# Sequence changes in a nanobody against a Pseudomonas cupin protein

The target is a cupin type-2 domain-containing protein from Pseudomonas.

Target sequence: MNAYSITRKADAHFKNEYGCRFARYLPWNKQEPSNNGAALSVIAAGEQSHAHAHDEYEFFYVCSGTGIFWVQDRSEMIQAGDAIWVQPNTQHYFQNVSSTAILEVFSVWSTEKTGVDA

Starting nanobody, numbered sequentially along the chain: QVQLVESGGGLVQPGGSLRLSCAASGSFADFNFVGWYRQAPGEQRESVASMLFSGRKRYADSVKGRFTISRDNAKNTVALQMNSLKPEDTAVYYCHAIRVRGGGLSEYWGQGTQVTVSS

The two are predicted to dock like this:
């Protein structure tokens, strides 16, 4: 086991998943089960991710670009620097409303609650 | 600055139709995203229909097959054709637009038009 791992963005393994280019950064060794995941999603100009809901708590950070965060039947305008927290089983997706720029969103998800008393 | 003005609201019986229209003081060709939202008293504003600059449309599940969004850049308007209206469609309907410039995002809202569906 290594004390650390670095995934260089240029070497990240992007594949089409959830309606966007998607690169998983966790689990970092790929061979161990994990309650947590992390990924970078890249949504092309004028495109959107697939709507979905899941059992995990999910945190998003908008790395670059602008767009709409769709949550159930509501919308929220988002831009680089915004942070988003989503409760489990909440349908959501991202829509890139730019005609020229990508929308990049980093995410971390977990099945464990955060910020609760021990 | 950009102003959006809705028209076409009113009172209609269940099963009836209305056509909402939204006019802009600026050019709709400059908007990346246009749409219609609605809000009933005591409820959160919800998206009804929208259209991206590419022509891609979205409809709320509750209105699919009954409502149609359209955009006329030459007339500088966005319309919502509402057919088979139900009492649950009663709300204030707002025109909405988003412009993207230089990596920034600007959001514009109309003042709303009342739609009431009642026997």
């Amino acid at each position: 086991m290594n004390a650390y791992s670095i995934t260089r963005k240029a070497d990240a393994h992007f594949k089409n998943e959830y309606g966007c280019r998607f690169a998983r950064y966790l689990p970092w060794n790929k061979q161990e089960p994990s309650n947590n995941g992390a990924a970078l999603s890249v949504i092309a100009a004028g495109e959107q991710s697939h709507a979905h809901a899941h059992d995990e708590y999910e945190f998003f950070y908008v790395c670059s670009g602008t767009g709409i965060f769709w949550v159930q039947d509501r919308s929220e305008m988002i831009q680089a620097g915004d942070a988003i927290w989503v409760q489990p089983n909440t349908q959501h997706y991202f829509q890139n409303v730019s005609s020229t720029a990508i929308l990049e969103v980093f995410s971390v998800w977990s099945t464990e609650k955060t910020g609760v008393d021990a | 600055q950009v102003q959006l003005v809705e028209s076409g609201g009113g009172l209609v019986q269940p099963g009836g139709s209305l056509r909402l229209s939204c006019a802009a003081s600026g050019s709709f060709a400059d908007f990346n995203f246009v749409g219609w939202y609605r809000q009933a008293p005591g409820e959160q504003r919800e998206s009804v229909a929208s259209m991206l600059f590419s022509g891609r449309k979205r409809y709320a599940d509750s209105v699919k097959g009954r409502f149609t969004i359209s955009r006329d850049n030459a007339k500088n308007t966005v319309a919502l054709q509402m057919n088979s209206l139900k009492p649950e469609d009663t709300a204030v309907y707002y025109c909405h637009a988003i412009r993207v410039r230089g990596g920034g995002l600007s959001e514009y809202w109309g003042q709303g038009t009342q739609v009431t569906v009642s026997s």

All structures and outcomes here are computed predictions of the interface, not laboratory measurements.

## I98→K, V100→F and G103→A

Against the starting design, the variant with I98→K, V100→F and G103→A loses heavily on predicted affinity. In the starting CDR3, I98 rests against target I68 and M77, V100 meets target V97, and G103 grazes target T66. The variant cannot be placed reliably on the target. A charge among nonpolar side chains and a bulky ring at position 100 are both plausible causes, and the changes are dropped.

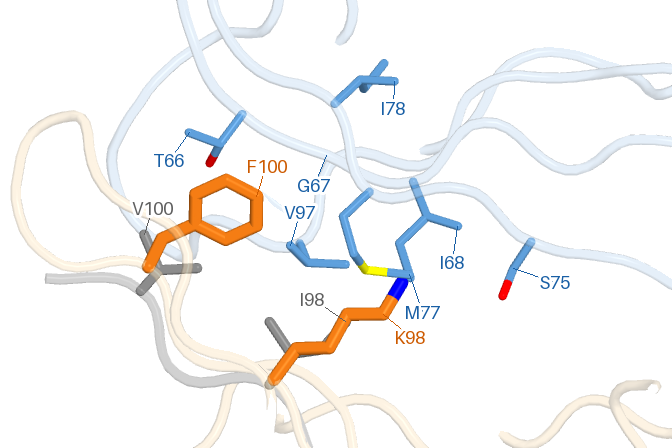
V100→F and I98→K, laid onto the earlier design's pose near target I68, M77 and V97, with old side chains gray, new ones orange and target residues blue. Each close-up shows one of several predicted models, with close polar atoms joined by dashes; a bond that most other predictions lack is treated as absent in the text.

## F33→Y, R56→H and E107→R

With F33→Y, R56→H and E107→R, modelled binding drops sharply. Beforehand, F33 in CDR1 lies against target I68, W70 and V97, R56 in CDR2 forms a salt bridge with target E47, and E107 in CDR3 contacts target M77. No dependable complex emerges afterward, so the effect of a hydroxyl in a nonpolar patch cannot be separated from that of the altered charges. The starting design remains the running best.

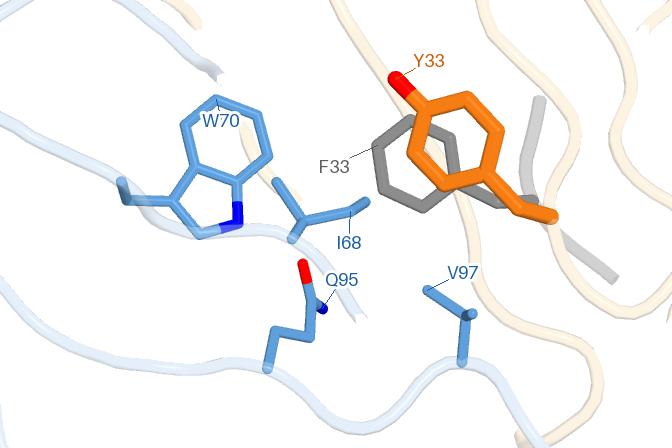
F33→Y with target I68, W70, Q95 and V97.

## G104→Q

For G104→Q, predicted binding is essentially unchanged relative to the running best. This CDR3 glycine only brushes target T66, and glutamine makes no lasting contact. The longer side chain appears to be tolerated without finding a partner, and it is not kept.

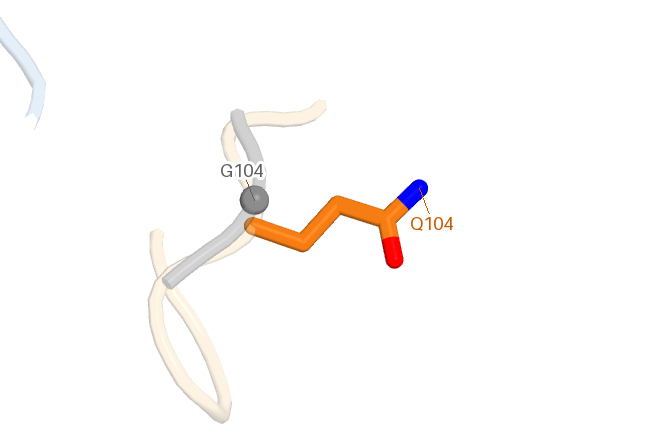
G104→Q, with no target residue close enough to be drawn.

## G103→D

The binder bearing G103→D is predicted to engage the target more tightly than the running best does. Aspartate, like glycine, only skims target T66, while binder E46 in the framework gains a contact with target D73. These contacts do not readily explain the improvement, especially as E46 and D73 are both acidic. The variant becomes the running best.

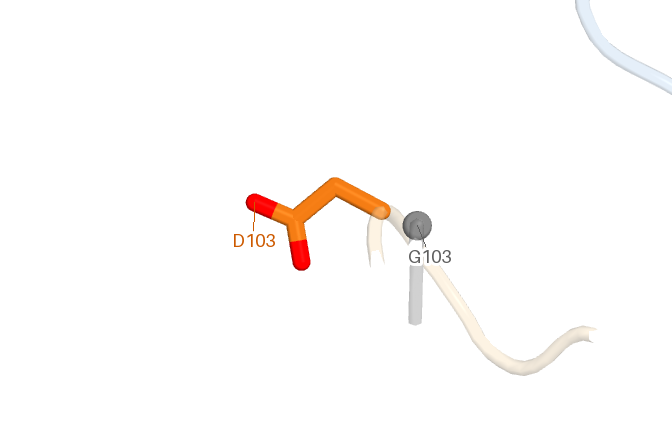
G103→D, with no target residue near enough to show.

## G102→N

For binding to the target, G102→N is computed to be harmful. Neither residue at this CDR3 position holds a contact with the target, but binder E46 loses its packing against target D73. An indirect effect through loop shape is possible, though the cause is unclear. The variant is set aside.

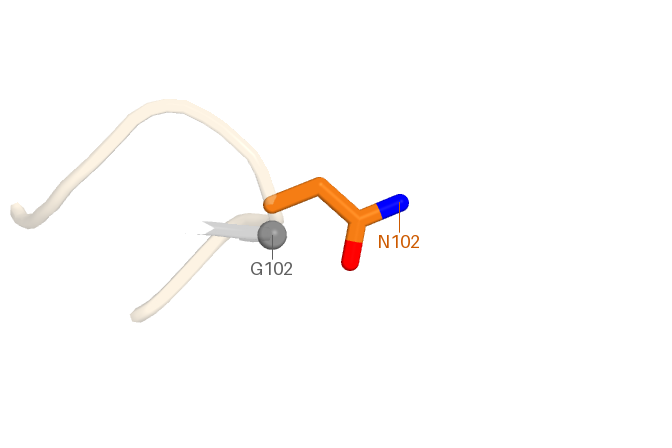
G102→N, with no target residue within drawing range.

## L52→N, R56→N and G104→D

The prediction for L52→N, R56→N and G104→D is much worse binding. In the running best, L52 in CDR2 covers target G46 and V97, R56 lies against target Q48, and G104 has no stable partner. The variant has no trustworthy binding geometry. Replacing leucine with a polar amide may spoil the nonpolar contact, although that change is not isolated. None of the changes is retained.

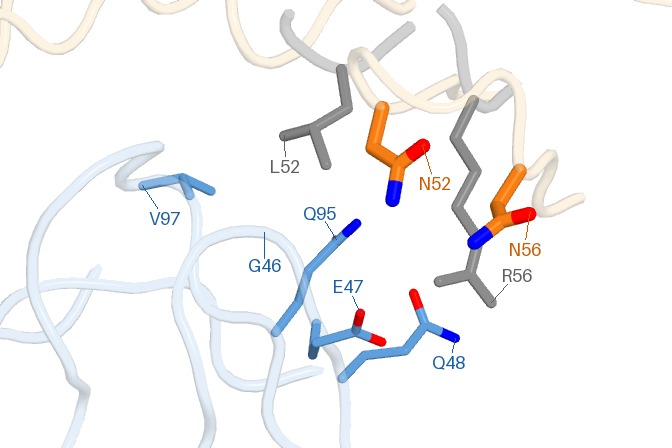
L52→N and R56→N with target G46, E47, Q48 and V97.

## R58→S, D103→Y and G104→Y

Against the running best, the variant with R58→S, D103→Y and G104→Y loses by a wide margin on predicted affinity. R58 in CDR2 ordinarily lies on target W70 and hydrogen bonds to target Y93 and the backbone of target Q72. Serine is probably too short to do this, and adjacent tyrosines may also disturb CDR3. With the variant's placement uncertain, neither explanation can be singled out, and the running best stands.

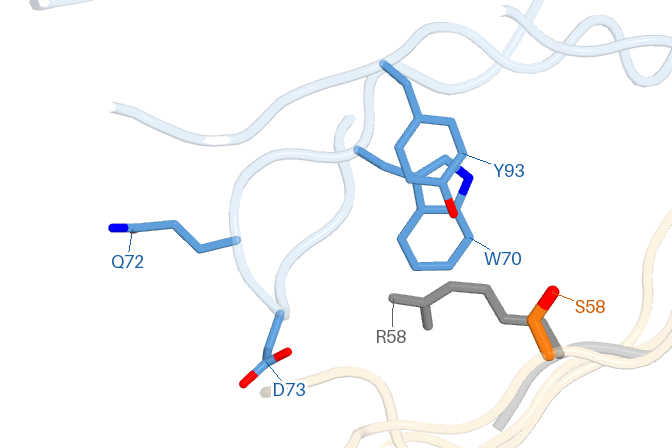
R58→S with target W70, Q72, D73 and Y93.

## F33→L, R56→K and L105→G

With F33→L, R56→K and L105→G, modelled binding holds roughly steady. Binder L33 keeps target I68 but no longer reaches W70 or V97, K56 only grazes target Q48, and binder E46 stops packing against target D73. In CDR3, position 105 trades side-chain contacts with target T66 and M77 for a backbone hydrogen bond to target Q79. Target T66 also gains packing from binder V100 and a backbone hydrogen bond from binder D103. The CDR3 gains may offset the losses elsewhere, but the variant is not adopted.

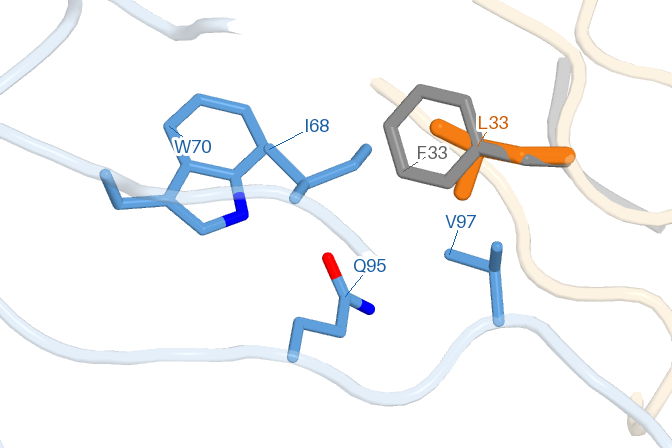
F33→L with target I68, W70, Q95 and V97.

## F53→L, R58→H and I98→T

For F53→L, R58→H and I98→T, predicted binding deteriorates greatly. In the running best, F53 in CDR2 spans target G46, S98 and S99, R58 engages target W70, Q72 and Y93, and I98 meets target I68 and M77. Each replacement is smaller, so several parts of the interface may loosen at once, though the modelled complex is too uncertain to show this. The changes are discarded.

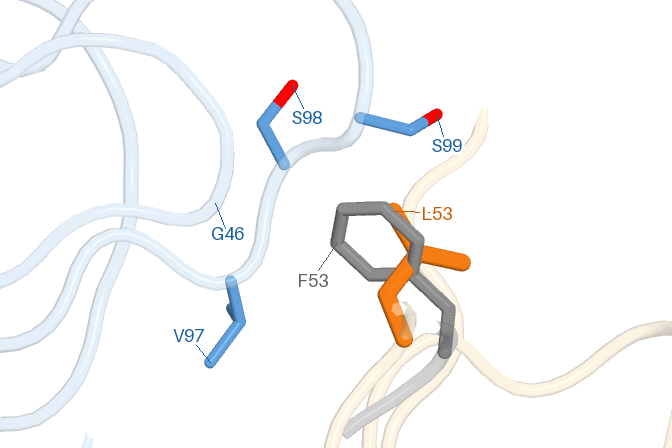
F53→L, laid onto the earlier design's pose, with target G46, V97, S98 and S99.

## S54→N, G104→V and S106→T

The binder bearing S54→N, G104→V and S106→T is expected to hold the target more tightly than the running best does. In CDR2, N54 makes a marginal contact with target G46 that serine lacks, and nearby R56 regains its salt bridge with target E47. Binder positions 104 and 106 have no persistent partner before or after. The salt bridge may contribute, but no single change can be credited. All three carry forward.

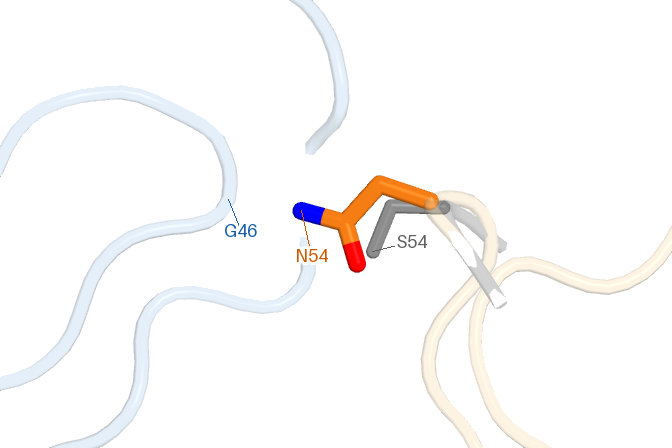
S54→N with target G46.

## F33→L, F53→H and V100→L

For binding to the target, F33→L, F53→H and V100→L together are computed to be very harmful. All three original residues meet the target loop spanning V97 to S99, and binder F33 also covers target I68 and W70. The variant yields no reliable pose. Losing both phenyl rings while lengthening residue 100 plausibly upsets the fit around this loop, and the changes are not kept.

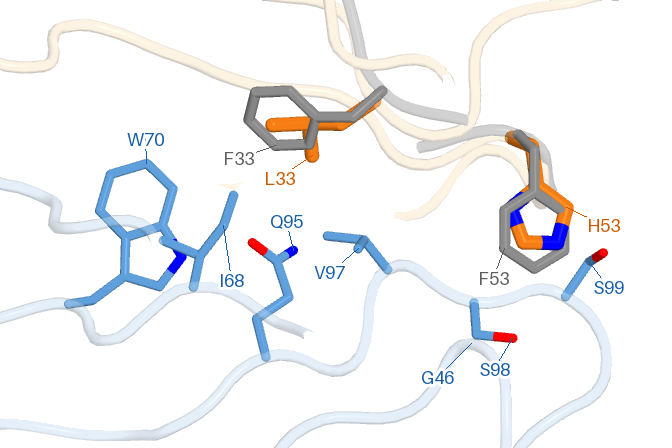
F53→H and F33→L with target G46, I68, W70, V97, S98 and S99.

## F53→I, N54→D and I98→H

The prediction for F53→I, N54→D and I98→H is far weaker binding. The changes remove the ring lying on target G46, S98 and S99, add an acid near target G46, and put a polar ring where isoleucine meets target I68 and M77. Any of these could be responsible, since the new contacts cannot be assigned with confidence. The running best is unchanged.

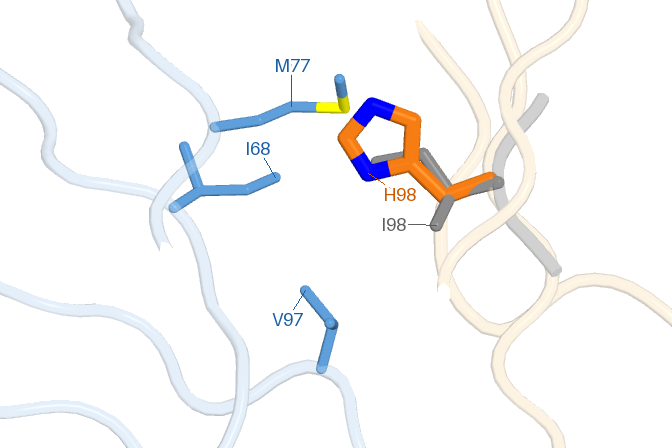
I98→H with target I68, M77 and V97.

## F31→L, G102→N and L105→G

Against the running best, the variant with F31→L, G102→N and L105→G wins on predicted affinity. Binder positions 31, in CDR1, and 102 lack consistent target contacts in either form. Position 105 gives up packing on target T66, G67 and M77 for a backbone hydrogen bond to target Q79. Binder D103 gains a backbone hydrogen bond to target T66, V100 exchanges target S98 for T66, and F53 adds target V97.

The same CDR3 gains appear in the earlier variant containing L105→G, suggesting that glycine lets the loop settle closer to the target strands. That change is never tested alone, however, and all three carry forward, including G102→N, which is unfavorable by itself in an earlier background.

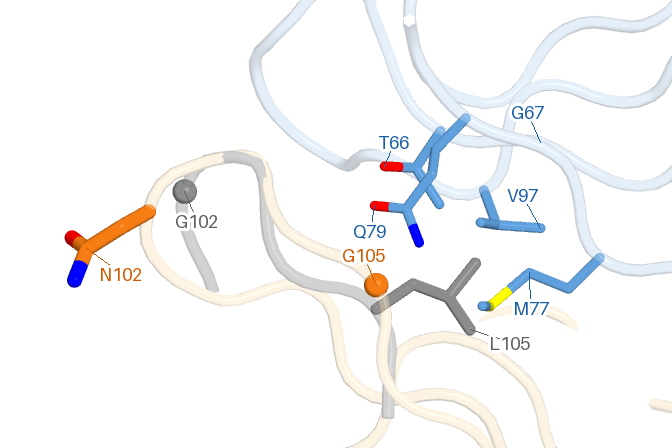
L105→G and G102→N with target T66, G67, M77 and Q79.

## G105→R

With G105→R, modelled binding falls steeply. The glycine backbone hydrogen bonds to target Q79, whereas the arginine variant finds no well-defined position on the target. Earlier designs accommodate leucine here, so arginine's length or charge, or a lack of room in the altered loop, may be the cause. Glycine stays.

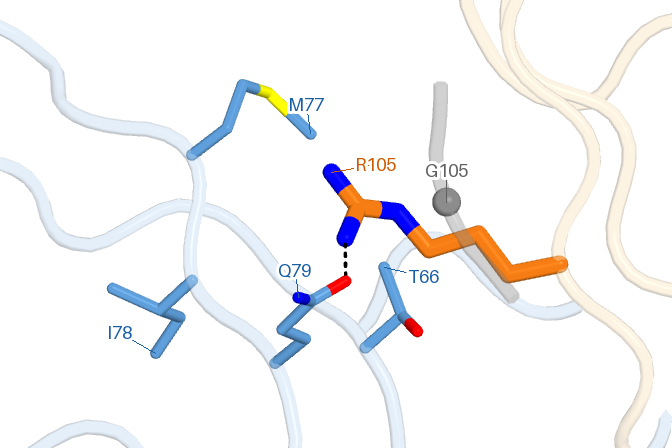
G105→R with target T66, M77, I78 and Q79.

## R56→K

For R56→K, predicted binding stays about the same. Arginine in the running best only brushes target E47 and Q48, while lysine forms a salt bridge with target E47 and a hydrogen bond to the backbone of target G46. Binder E46 loses its packing against target D73. The added polar contacts bring no clear net benefit, perhaps because they compete with water, and arginine is retained.

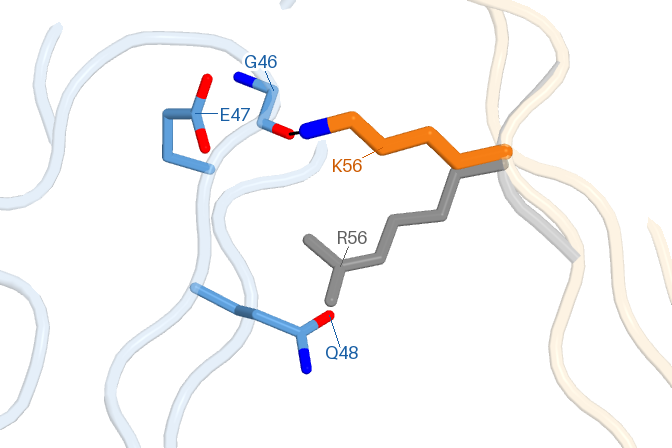
R56→K with target G46, E47 and Q48.

## L52→M

The binder bearing L52→M is predicted to engage the target about as tightly as the running best does. Methionine preserves the contacts with target G46 and V97 and adds target Q95, but packing is lost between binder F53 and target V97 and between binder E46 and target D73. A similarly sized nonpolar side chain appears to be an even exchange, and leucine is kept.

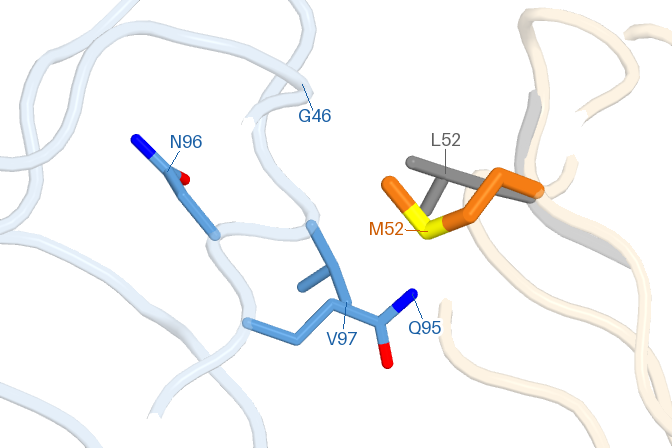
L52→M with target G46, Q95, N96 and V97.

## Final design and what the target favors

The best design overall combines F31→L, S54→N, G102→N, G103→D, G104→V, L105→G and S106→T. It is predicted to bind far better than the start, and its interface is modelled with confidence.

Final sequence: QVQLVESGGGLVQPGGSLRLSCAASGSFADLNFVGWYRQAPGEQRESVASMLFNGRKRYADSVKGRFTISRDNAKNTVALQMNSLKPEDTAVYYCHAIRVRNDVGTEYWGQGTQVTVSS

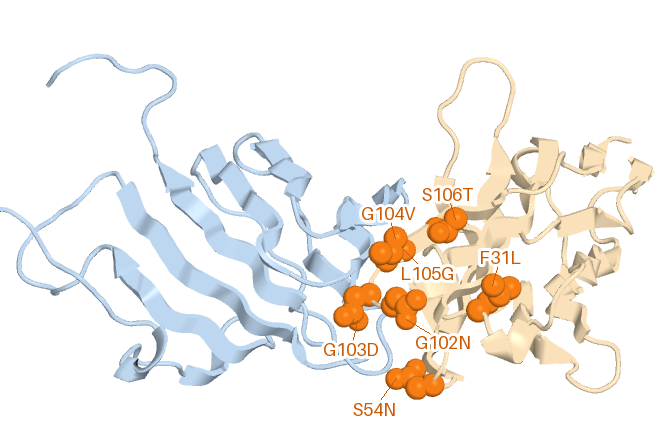
The whole final complex, with the target pale blue, the binder pale orange and side chains that differ from the start as orange spheres.

The predictions favor nonpolar side chains over target I68, W70, M77 and V97 and the neighboring loops: phenylalanine at binder positions 33 and 53, isoleucine at 98, valine at 100, and leucine or methionine at 52. They also favor keeping binder R58, whose long, basic side chain links target W70, Q72, D73 and Y93. Apart from position 52, these preferences are inferred from contacts and combined changes.

Hydrogen bonds surround this core. Binder N32 bonds to the backbone of target V97, and framework Y37, Q44 and S47 bond to target S75, R74 and D73 respectively, though these positions are never varied. In CDR3, the predictions favor aspartate at 103 and glycine at 105, with backbone hydrogen bonds to target T66 and Q79. Binder position 56 accepts arginine or lysine, and 104 tolerates glutamine or valine.

The predictions weigh against arginine at 105, and against combinations that put polar or charged residues at 52, 53 or 98 or shorten R58. Extra contacts alone do not ensure better predicted binding. Every predicted gain leaves the core residues intact and comes from changes at or beyond the edge of the interface.